# Mutating a minibinder against a methylamine utilization protein

The target was a methylamine utilization protein from Colwelliaceae.

Target sequence: MRYLCLKVLTFFCMSYGAFAADITVKVLDKNNKPLADMVVYLESKANISLPLNENIVEVGQFDRSFTPYISVMQLGNKVNFKNKDDITHHIYSPIGENKFSYKISAGQSQIKSDFEQAGEVAMGCNIHDWMSGYLLIVDTPIFGKTDKKGQLNLTVQHSGEYKLVVWHPQLDALDNRFYQQVQLSEDKTITVKLDNKILKISEQKNEEDFDFLSDY

Starting binder sequence: MKIFDKIDDSKKKEEYREEKKGQNMFIQNLLRRYIRKLKRKLKLLEKLYKKAKKKGDKKKAKKIKKLIKEVKEQIKQLKEQLKQLKKQQ

Structure prediction before any mutation:
């Protein structure tokens, strides 16, 4: 009777290895103001093969802009480019391993399913020479964007050490990224306070400002 | 018919030219962004170089100095590409 109870307990204890933890991430600037639209993703340091969560990410073109401005997806997923304007858009990413060029008539769509590498995909449109959008491709199913309160909830299926990464295309930091090692073994709130600013789009487009900086 | 064909060809050339201008400006903005990224990397490497020199770590300082040279060359190459694209406008 004692040994039978121990065997039953051992069997149930082995099944509790199905760990899950809810991680709340808060991203703040140096003045403790919340930062929206920050991409946060978690990279495991263990040799864990995380599954592909099949998804189709929608990236719209409306009012001659990409909507949303920043999208994030897991490598292996698809993007549906939707033209929500009443004119034809020619959208493109002409550099890197994830190049594309599509002509999309008003109200039509184009699916891209053959992204080859993780990394950023900078996107442009033929209507405006400075129109841009970004798709970040991550090699993890554990990612999202912060909301208007600078918050994001993530679920982690495996306990262990992770690298938390915050990315934004205008983050004034090396590789537009902030990195933090975190140990995830239970539900947790992680507050990231960025000392780096988010650069304005005009600072990136001004050729006169670039000429001033040309002595590098 | 002849006149109509002339007008239609002129429109196609104008559309193609505007499309190439858009792509050119997009690539220029990407190059400016990449140059900015490399300048940040250079500032970090210069910081690390000073730290290694202060600690007397000659092997680390030599490695960092090599990386600084490579980043400076990458910036130079990207600035030249940007200059060429500005000429094509």
């Amino acid at each position: 009777m004692r040994y039978l109870c121990l065997k039953v307990l051992t069997f149930f204890c082995m099944s509790y290895g199905a760990f899950a933890a809810d991680i709340t991430v808060k991203v703040l600037d140096k003045n403790n103001k919340p930062l929206a639209d920050m991409v946060v993703y978690l990279e495991s340091k263990a040799n864990i093969s995380l599954p592909l969560n099949e998804n189709i990410v929608e990236v719209g073109q409306f009012d001659r802009s990409f909507t949303p401005y920043i999208s994030v997806m897991q490598l292996g997923n698809k993007v549906n480019f939707k033209n929500k304007d009443d004119i034809t858009h020619h959208i493109y990413s002409p550099i890197g391993e994830n190049k594309f060029s599509y002509k999309i008539s008003a109200g039509q769509s184009q699916i891209k399913s053959d992204f080859e590498q993780a990394g950023e995909v900078a996107m442009g449109c033929n209507i405006h020479d400075w129109m841009s959008g970004y798709l970040l491709i991550v090699d993890t199913p554990i990612f999202g964007k912060t909301d208007k309160k600078g918050q994001l909830n993530l679920t982690v299926q495996h306990s262990g050490e992770y690298k938390l990464v915050v990315w934004h295309p205008q983050l004034d930091a090396l590789d537009n990224r902030f990195y933090q090692q975190v140990q995830l073994s239970e539900d947790k709130t992680i507050t990231v306070k960025l000392d780096n600013k988010i650069l304005k789009i005009s600072e990136q487009k001004n050729e006169e400002d670039f000429d001033f900086l040309s002595d590098y | 018919m002849k006149i109509f064909d002339k007008i239609d060809d002129s429109k196609k050339k104008e559309e193609y030219r505007e499309e190439k201008k858009g792509q050119n400006m997009f690539i220029q903005n990407l190059l400016r962004r990449y140059i900015r990224k490399l300048k940040r990397k250079l500032k970090l490497l210069e910081k690390l170089y000073k730290k290694a020199k202060k600690k007397g770590d000659k092997k680390k300082a030599k490695k960092i100095k090599k990386l600084i040279k490579e980043v400076k060359e990458q910036i130079k190459q990207l600035k030249e590409q940007l200059k060429q694209l500005k000429k094509q406008q």

Nothing here was measured; every structure and every effect on binding was predicted.

## The binder's second helix

In our computational screen, L30->R, R40->L and K41->E in the second helix, with K86->V in the third, were predicted to weaken binding. Neither the starting binder nor this variant could be placed reliably on the target, so no contact explained the loss. The starting sequence remained the working design.

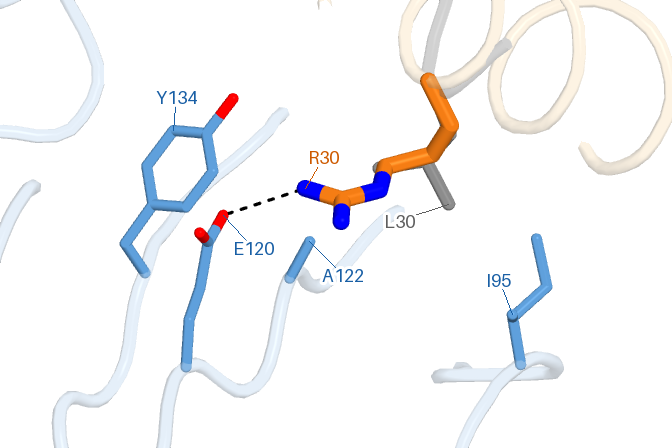
L30->R is shown near target I95, E120, A122 and Y134, with the old side chain gray, the new one orange and target residues blue. Each close-up shows one of several predicted models, with close polar atoms joined by dashes; the text follows the consensus of the predictions, so the two can differ.

Once R36->A, K37->L, K39->N and R40->Y were introduced, the binder was predicted to hold the target more loosely, and they were dropped. All removed positive charge from the second helix, but without a dependable pose, lost electrostatic attraction was only a possibility.

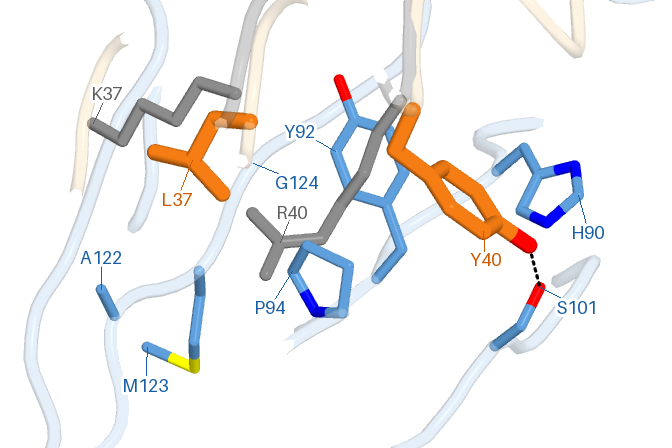
K37->L and R40->Y are shown near target H90, Y92 and P94, with the old binder overlaid on the new pose.

What M25->H, N29->I, R40->K and the third-helix mutation K79->S did to predicted binding was essentially nothing. The binder's placement stayed uncertain, and the variant was not kept.

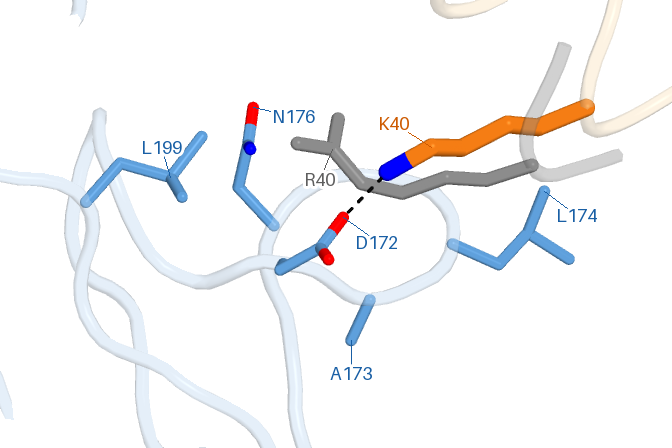
R40->K is shown beside target D172, A173 and L174.

As for F26->Y, L30->K and K86->F, the binder ended up binding worse in the model, and the variant was discarded. Making the second helix more polar may have spoiled a hydrophobic face, though no reliable structure supported that inference.

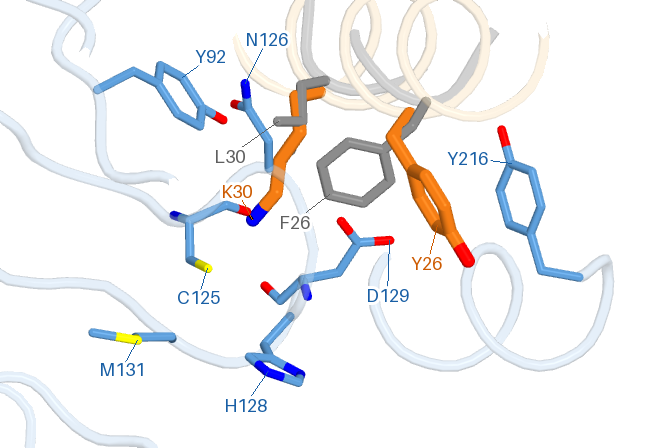
F26->Y and L30->K are shown near target Y92, D129 and M131, with the old binder overlaid on the new pose.

With E19->A, N29->F, L30->F and K39->F, the complex was expected to form about as readily as before. These extra aromatic rings along the second helix produced no clear binding orientation and were not retained.

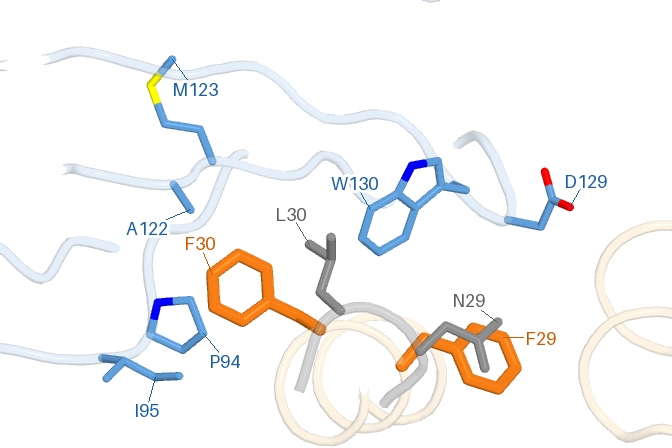
L30->F and N29->F are shown near target P94, I95 and W130, with the old binder overlaid on the new pose.

## The target surface around H90 and Y92

The second-helix mutations Q23->I, I35->K, K37->A and K39->Y were predicted to leave binding about unchanged. The pose was still unresolved, and the working design stood.

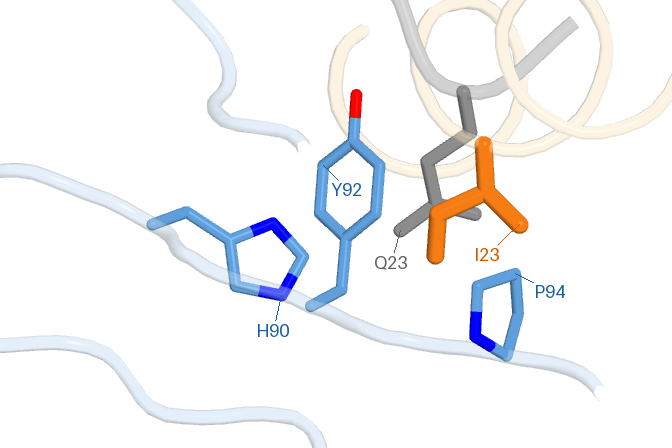
Q23->I is shown beside target H90, Y92 and P94.

Once it carried Q23->R, R36->D, R40->A and I75->W, the binder was modelled to bind much as before. This variant did adopt a defined pose, in which its R23 hydrogen-bonded to target H90 and lay against Y92, while the other new residues made no lasting contact. Plausible contacts alone did not amount to an improvement, and the variant was set aside.

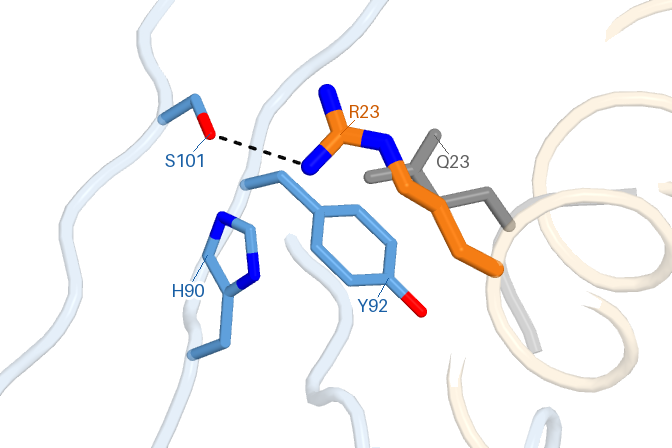
Q23->R is shown beside target H90, Y92 and S101.

The computed effect of F26->V, K39->E, K41->P and the C-terminal Q89->R was to reduce binding. Proline lacks the backbone amide hydrogen that helices rely on, so P41 may have disrupted the binder's second helix. No trustworthy pose was available to check this, and the starting sequence stayed in place.

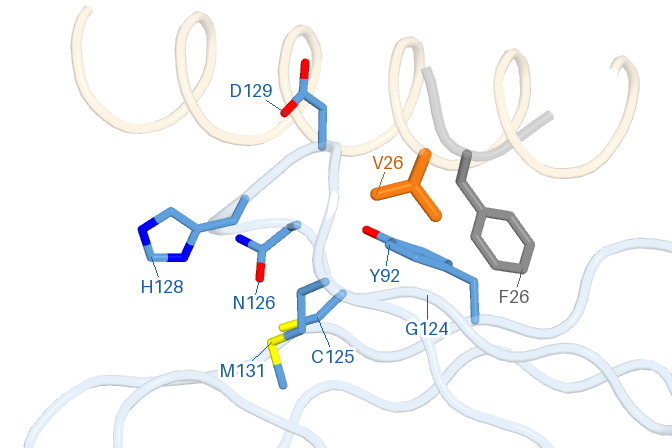
F26->V is shown among target Y92, G124, D129 and M131.

As for K6->N in the first helix, with E19->F, K21->R and E46->K in the second, the binder ended up with far better predicted binding. It now had a well-defined pose, with its F19 resting against target H90, Y92 and N126. A phenyl ring plausibly suited this partly aromatic surface better than a carboxylate, which is costly to bury. The other new residues made no consistent contact, although their contributions could not be separated from that of F19. This variant became the working design.

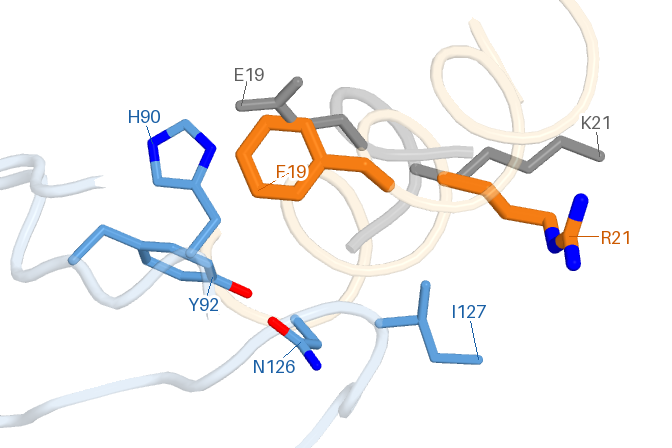
E19->F and K21->R are shown with target H90, Y92, N126 and I127.

With Q23->W, I27->W, R32->N and R33->M, all in the second helix, the complex was expected to form far less readily. The defined pose vanished, and the variant was rejected. Binder R33 had formed a salt bridge with target E120, leaned on Y134 and P169, and hydrogen-bonded to N176 and the P169 backbone. Methionine could not supply those polar interactions. The tryptophans may also have been too bulky where binder Q23 and I27 had met target Y92 and P94, respectively. Binder R32 had no stable contact to lose.

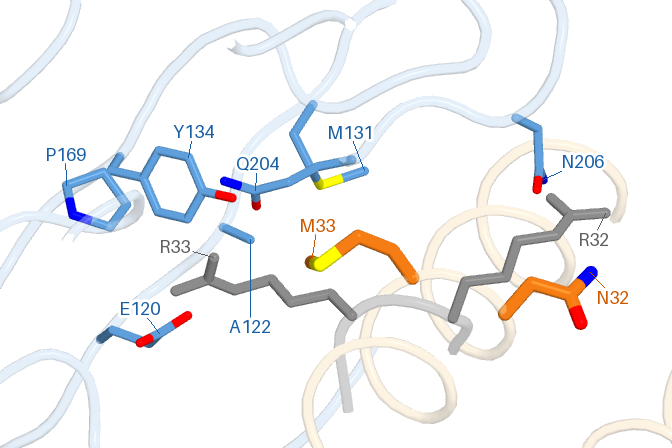
R33->M and R32->N are shown near target E120, Y134, P169 and Q204.

## The target loop around D172

The mutations I7->F, R40->W and Q81->I were predicted to strengthen binding, and all were carried forward. Binder R40 had touched target D172 and L174, forming a salt bridge with D172. W40 hydrogen-bonded to D172 instead and also covered A173 and L174, suggesting that indole served both the polar and nonpolar parts of this loop.

Binder F7, in a loop, and I81, in the third helix, had no steady partners. The pose also shifted: binder N29 and R32 reached target K205, and R32 met E207, while binder F19 left target N126 and binder L30 left target A122. The gain therefore could not be assigned to W40 alone.

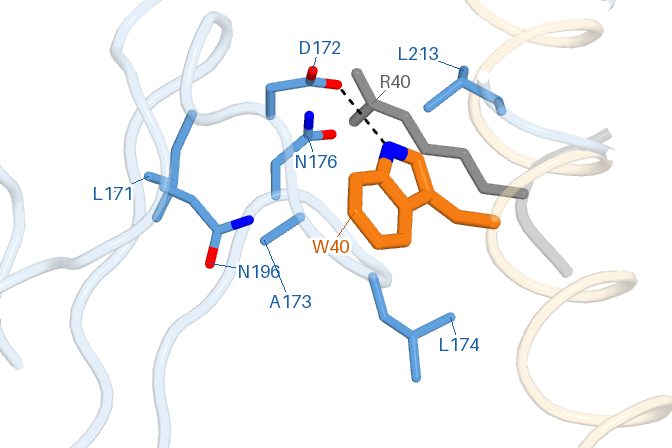
R40->W is shown beside target D172, A173, L174 and L213.

Once E18->R, N29->Y, W40->R and L67->E were made, the modelled binder held the target more loosely. Its restored R40 regained the salt bridge to target D172 and touched A173, but missed L174, consistent with tryptophan's broad face being more useful here. Binder Y29 traded contacts with target W130 and K205 for packing against M131 and a hydrogen bond to Y134. Binder R18 and E67 did not engage, and contacts elsewhere with target E207, L213 and Y216 were lost. The working design was unchanged.

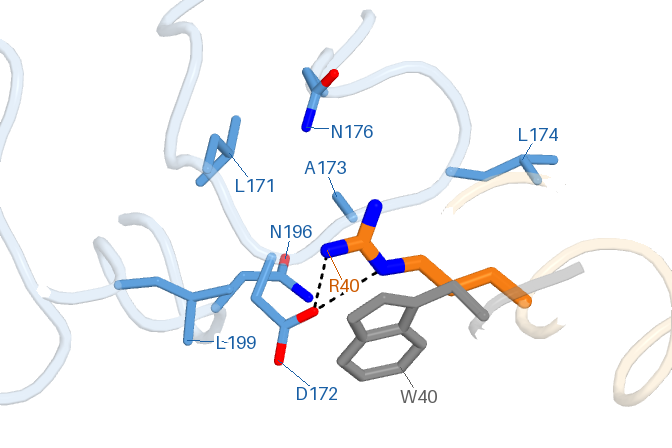
W40->R is shown beside target D172, A173, L174 and L199.

## The target's N126 loop and Y92 strand

What G22->I, Q23->F, N29->A and L78->Y did to computed binding was improve it. Binder G22 had only grazed target Y92, whereas I22 lay along N126, I127, H128 and D129, apparently filling space that glycine had left empty. Binder F23 kept the contact with target Y92 and added P94, a good partner for an aromatic ring. The smaller A29 touched target M131 instead of W130 and K205, while Y78 in the third helix found no partner.

Nearby, binder F26 gained a backbone-to-backbone hydrogen bond with target D129 and contact with W130, though it left A122. Binder F19 recovered target N126, while binder R32 and R36 lost target F210 and D209, respectively. The whole set entered the working design.

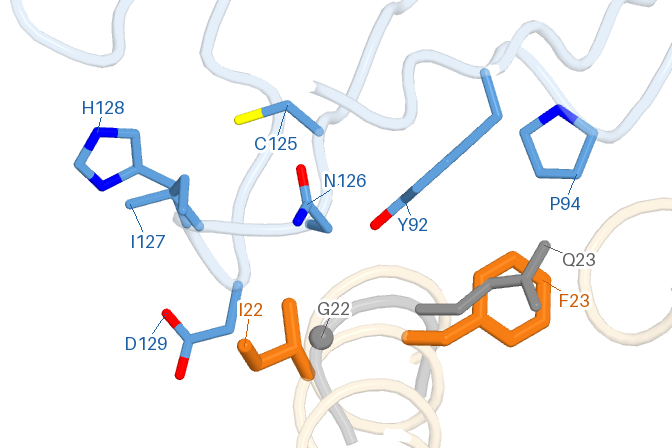
G22->I and Q23->F are shown with target Y92, P94 and residues C125 to D129.

As for I3->L, D9->Y and Q28->I, the binder ended up binding about as well as before in the prediction. Its first-helix residue I3 had touched target Y92, whereas L3 did not, and positions 9 and 28 stayed off the interface. The hydrogen bond from binder R32 to the target Q204 backbone also lapsed, as did packing between binder W40 and target F212. These contacts thus seemed dispensable, but the variant offered no gain and was not kept.

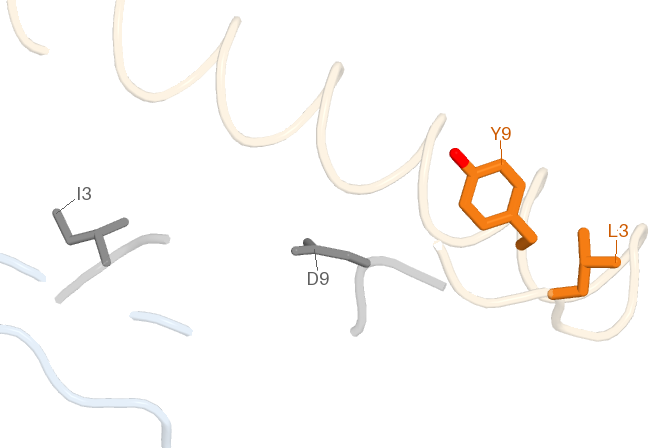
I3->L and D9->Y are shown with the old binder overlaid on the new pose and no target residue near enough to draw.

## The target's acidic residues

With F19->Q, R36->K, K37->Q and K60->R, the complex was predicted to form less readily, and the variant was dropped. Binder R36 had formed a salt bridge with target D172 and rested on L199 and F210. K36 kept none of this despite having the same charge, perhaps because lysine lacks arginine's reach and flat guanidinium group. Binder K37 had paired with target E120 and hydrogen-bonded to N176, whereas neutral Q37 bonded to the backbone of A173 and D175.

Binder Q19 retained target N126 but lost Y92, and R60 in the third helix remained uninvolved. The pose shifted, adding contacts with target I95, A122 and W130 while giving up some with I127 and D129, so no single cause stood out.

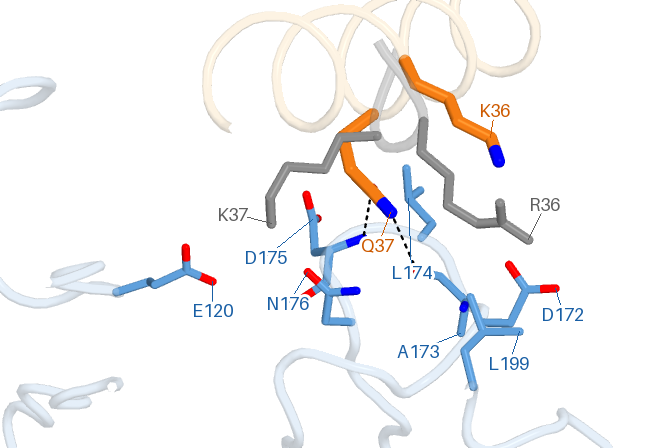
R36->K and K37->Q are shown near target E120, D172, D175 and N176.

In the screen, I3->V, R32->E, K37->E and K39->F were predicted to weaken binding greatly. Binder E37 lost the salt bridge to target E120 and, although it touched L174 and hydrogen-bonded to the D175 backbone, sat close to the negative charge of D175. Binder E32 lost the arginine's contacts with target Q204, K205 and E207. Reversing charges beside this acidic surface was the likeliest cause.

Binder V3 lost target Y92, as L3 had without evident cost, and binder F39 met target L213 and Y216 just as lysine had. The pose moved too, breaking the backbone bond between binder F26 and target D129. These mutations were rejected.

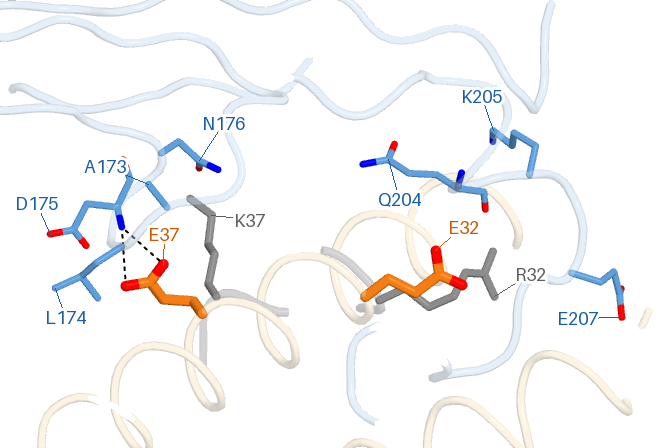
R32->E and K37->E are shown near target L174, D175, K205 and E207.

## The whole interface

The best design combined K6->N, I7->F, E19->F, K21->R, G22->I, Q23->F, N29->A, R40->W, E46->K, L78->Y and Q81->I. It was predicted to bind far better than the starting binder, with a confidently modelled interface.

Final binder sequence: MKIFDNFDDSKKKEEYREFKRIFNMFIQALLRRYIRKLKWKLKLLKKLYKKAKKKGDKKKAKKIKKLIKEVKEQIKQYKEILKQLKKQQ

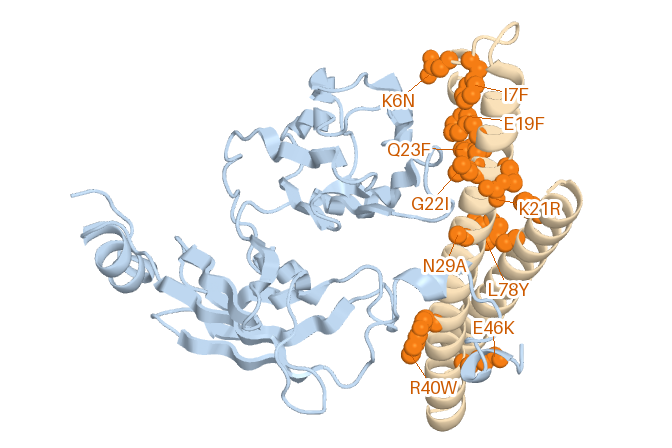
The final complex is shown with the target pale blue, the binder pale orange and side chains that differ from the start as orange spheres.

The predictions favored an interface carried by the binder's second helix, beginning with a hydrophobic stretch. This meant aromatic rings at 19 and 23 against target Y92, a branched aliphatic residue at 22 along the target's N126 loop, and F26 nestled among target Y92, P94, W130 and M131. Binder I27, A29 and L30 continued that face over target P94, I95 and M131.

Farther along, they favored positive charge: binder R33 and K37 for target E120, arginine at 36 for target D172, and binder R32 and K86 near target E207. Tryptophan at 40 suited the target's D172 loop, while binder K39, L42 and K46 lay against target Y216.

The predictions argued against neutralizing or reversing those basic residues, putting charge at 30 or proline within the helix, and crowding 23 and 27 with tryptophans. Because mutations always came in groups, each of these preferences remained an inference.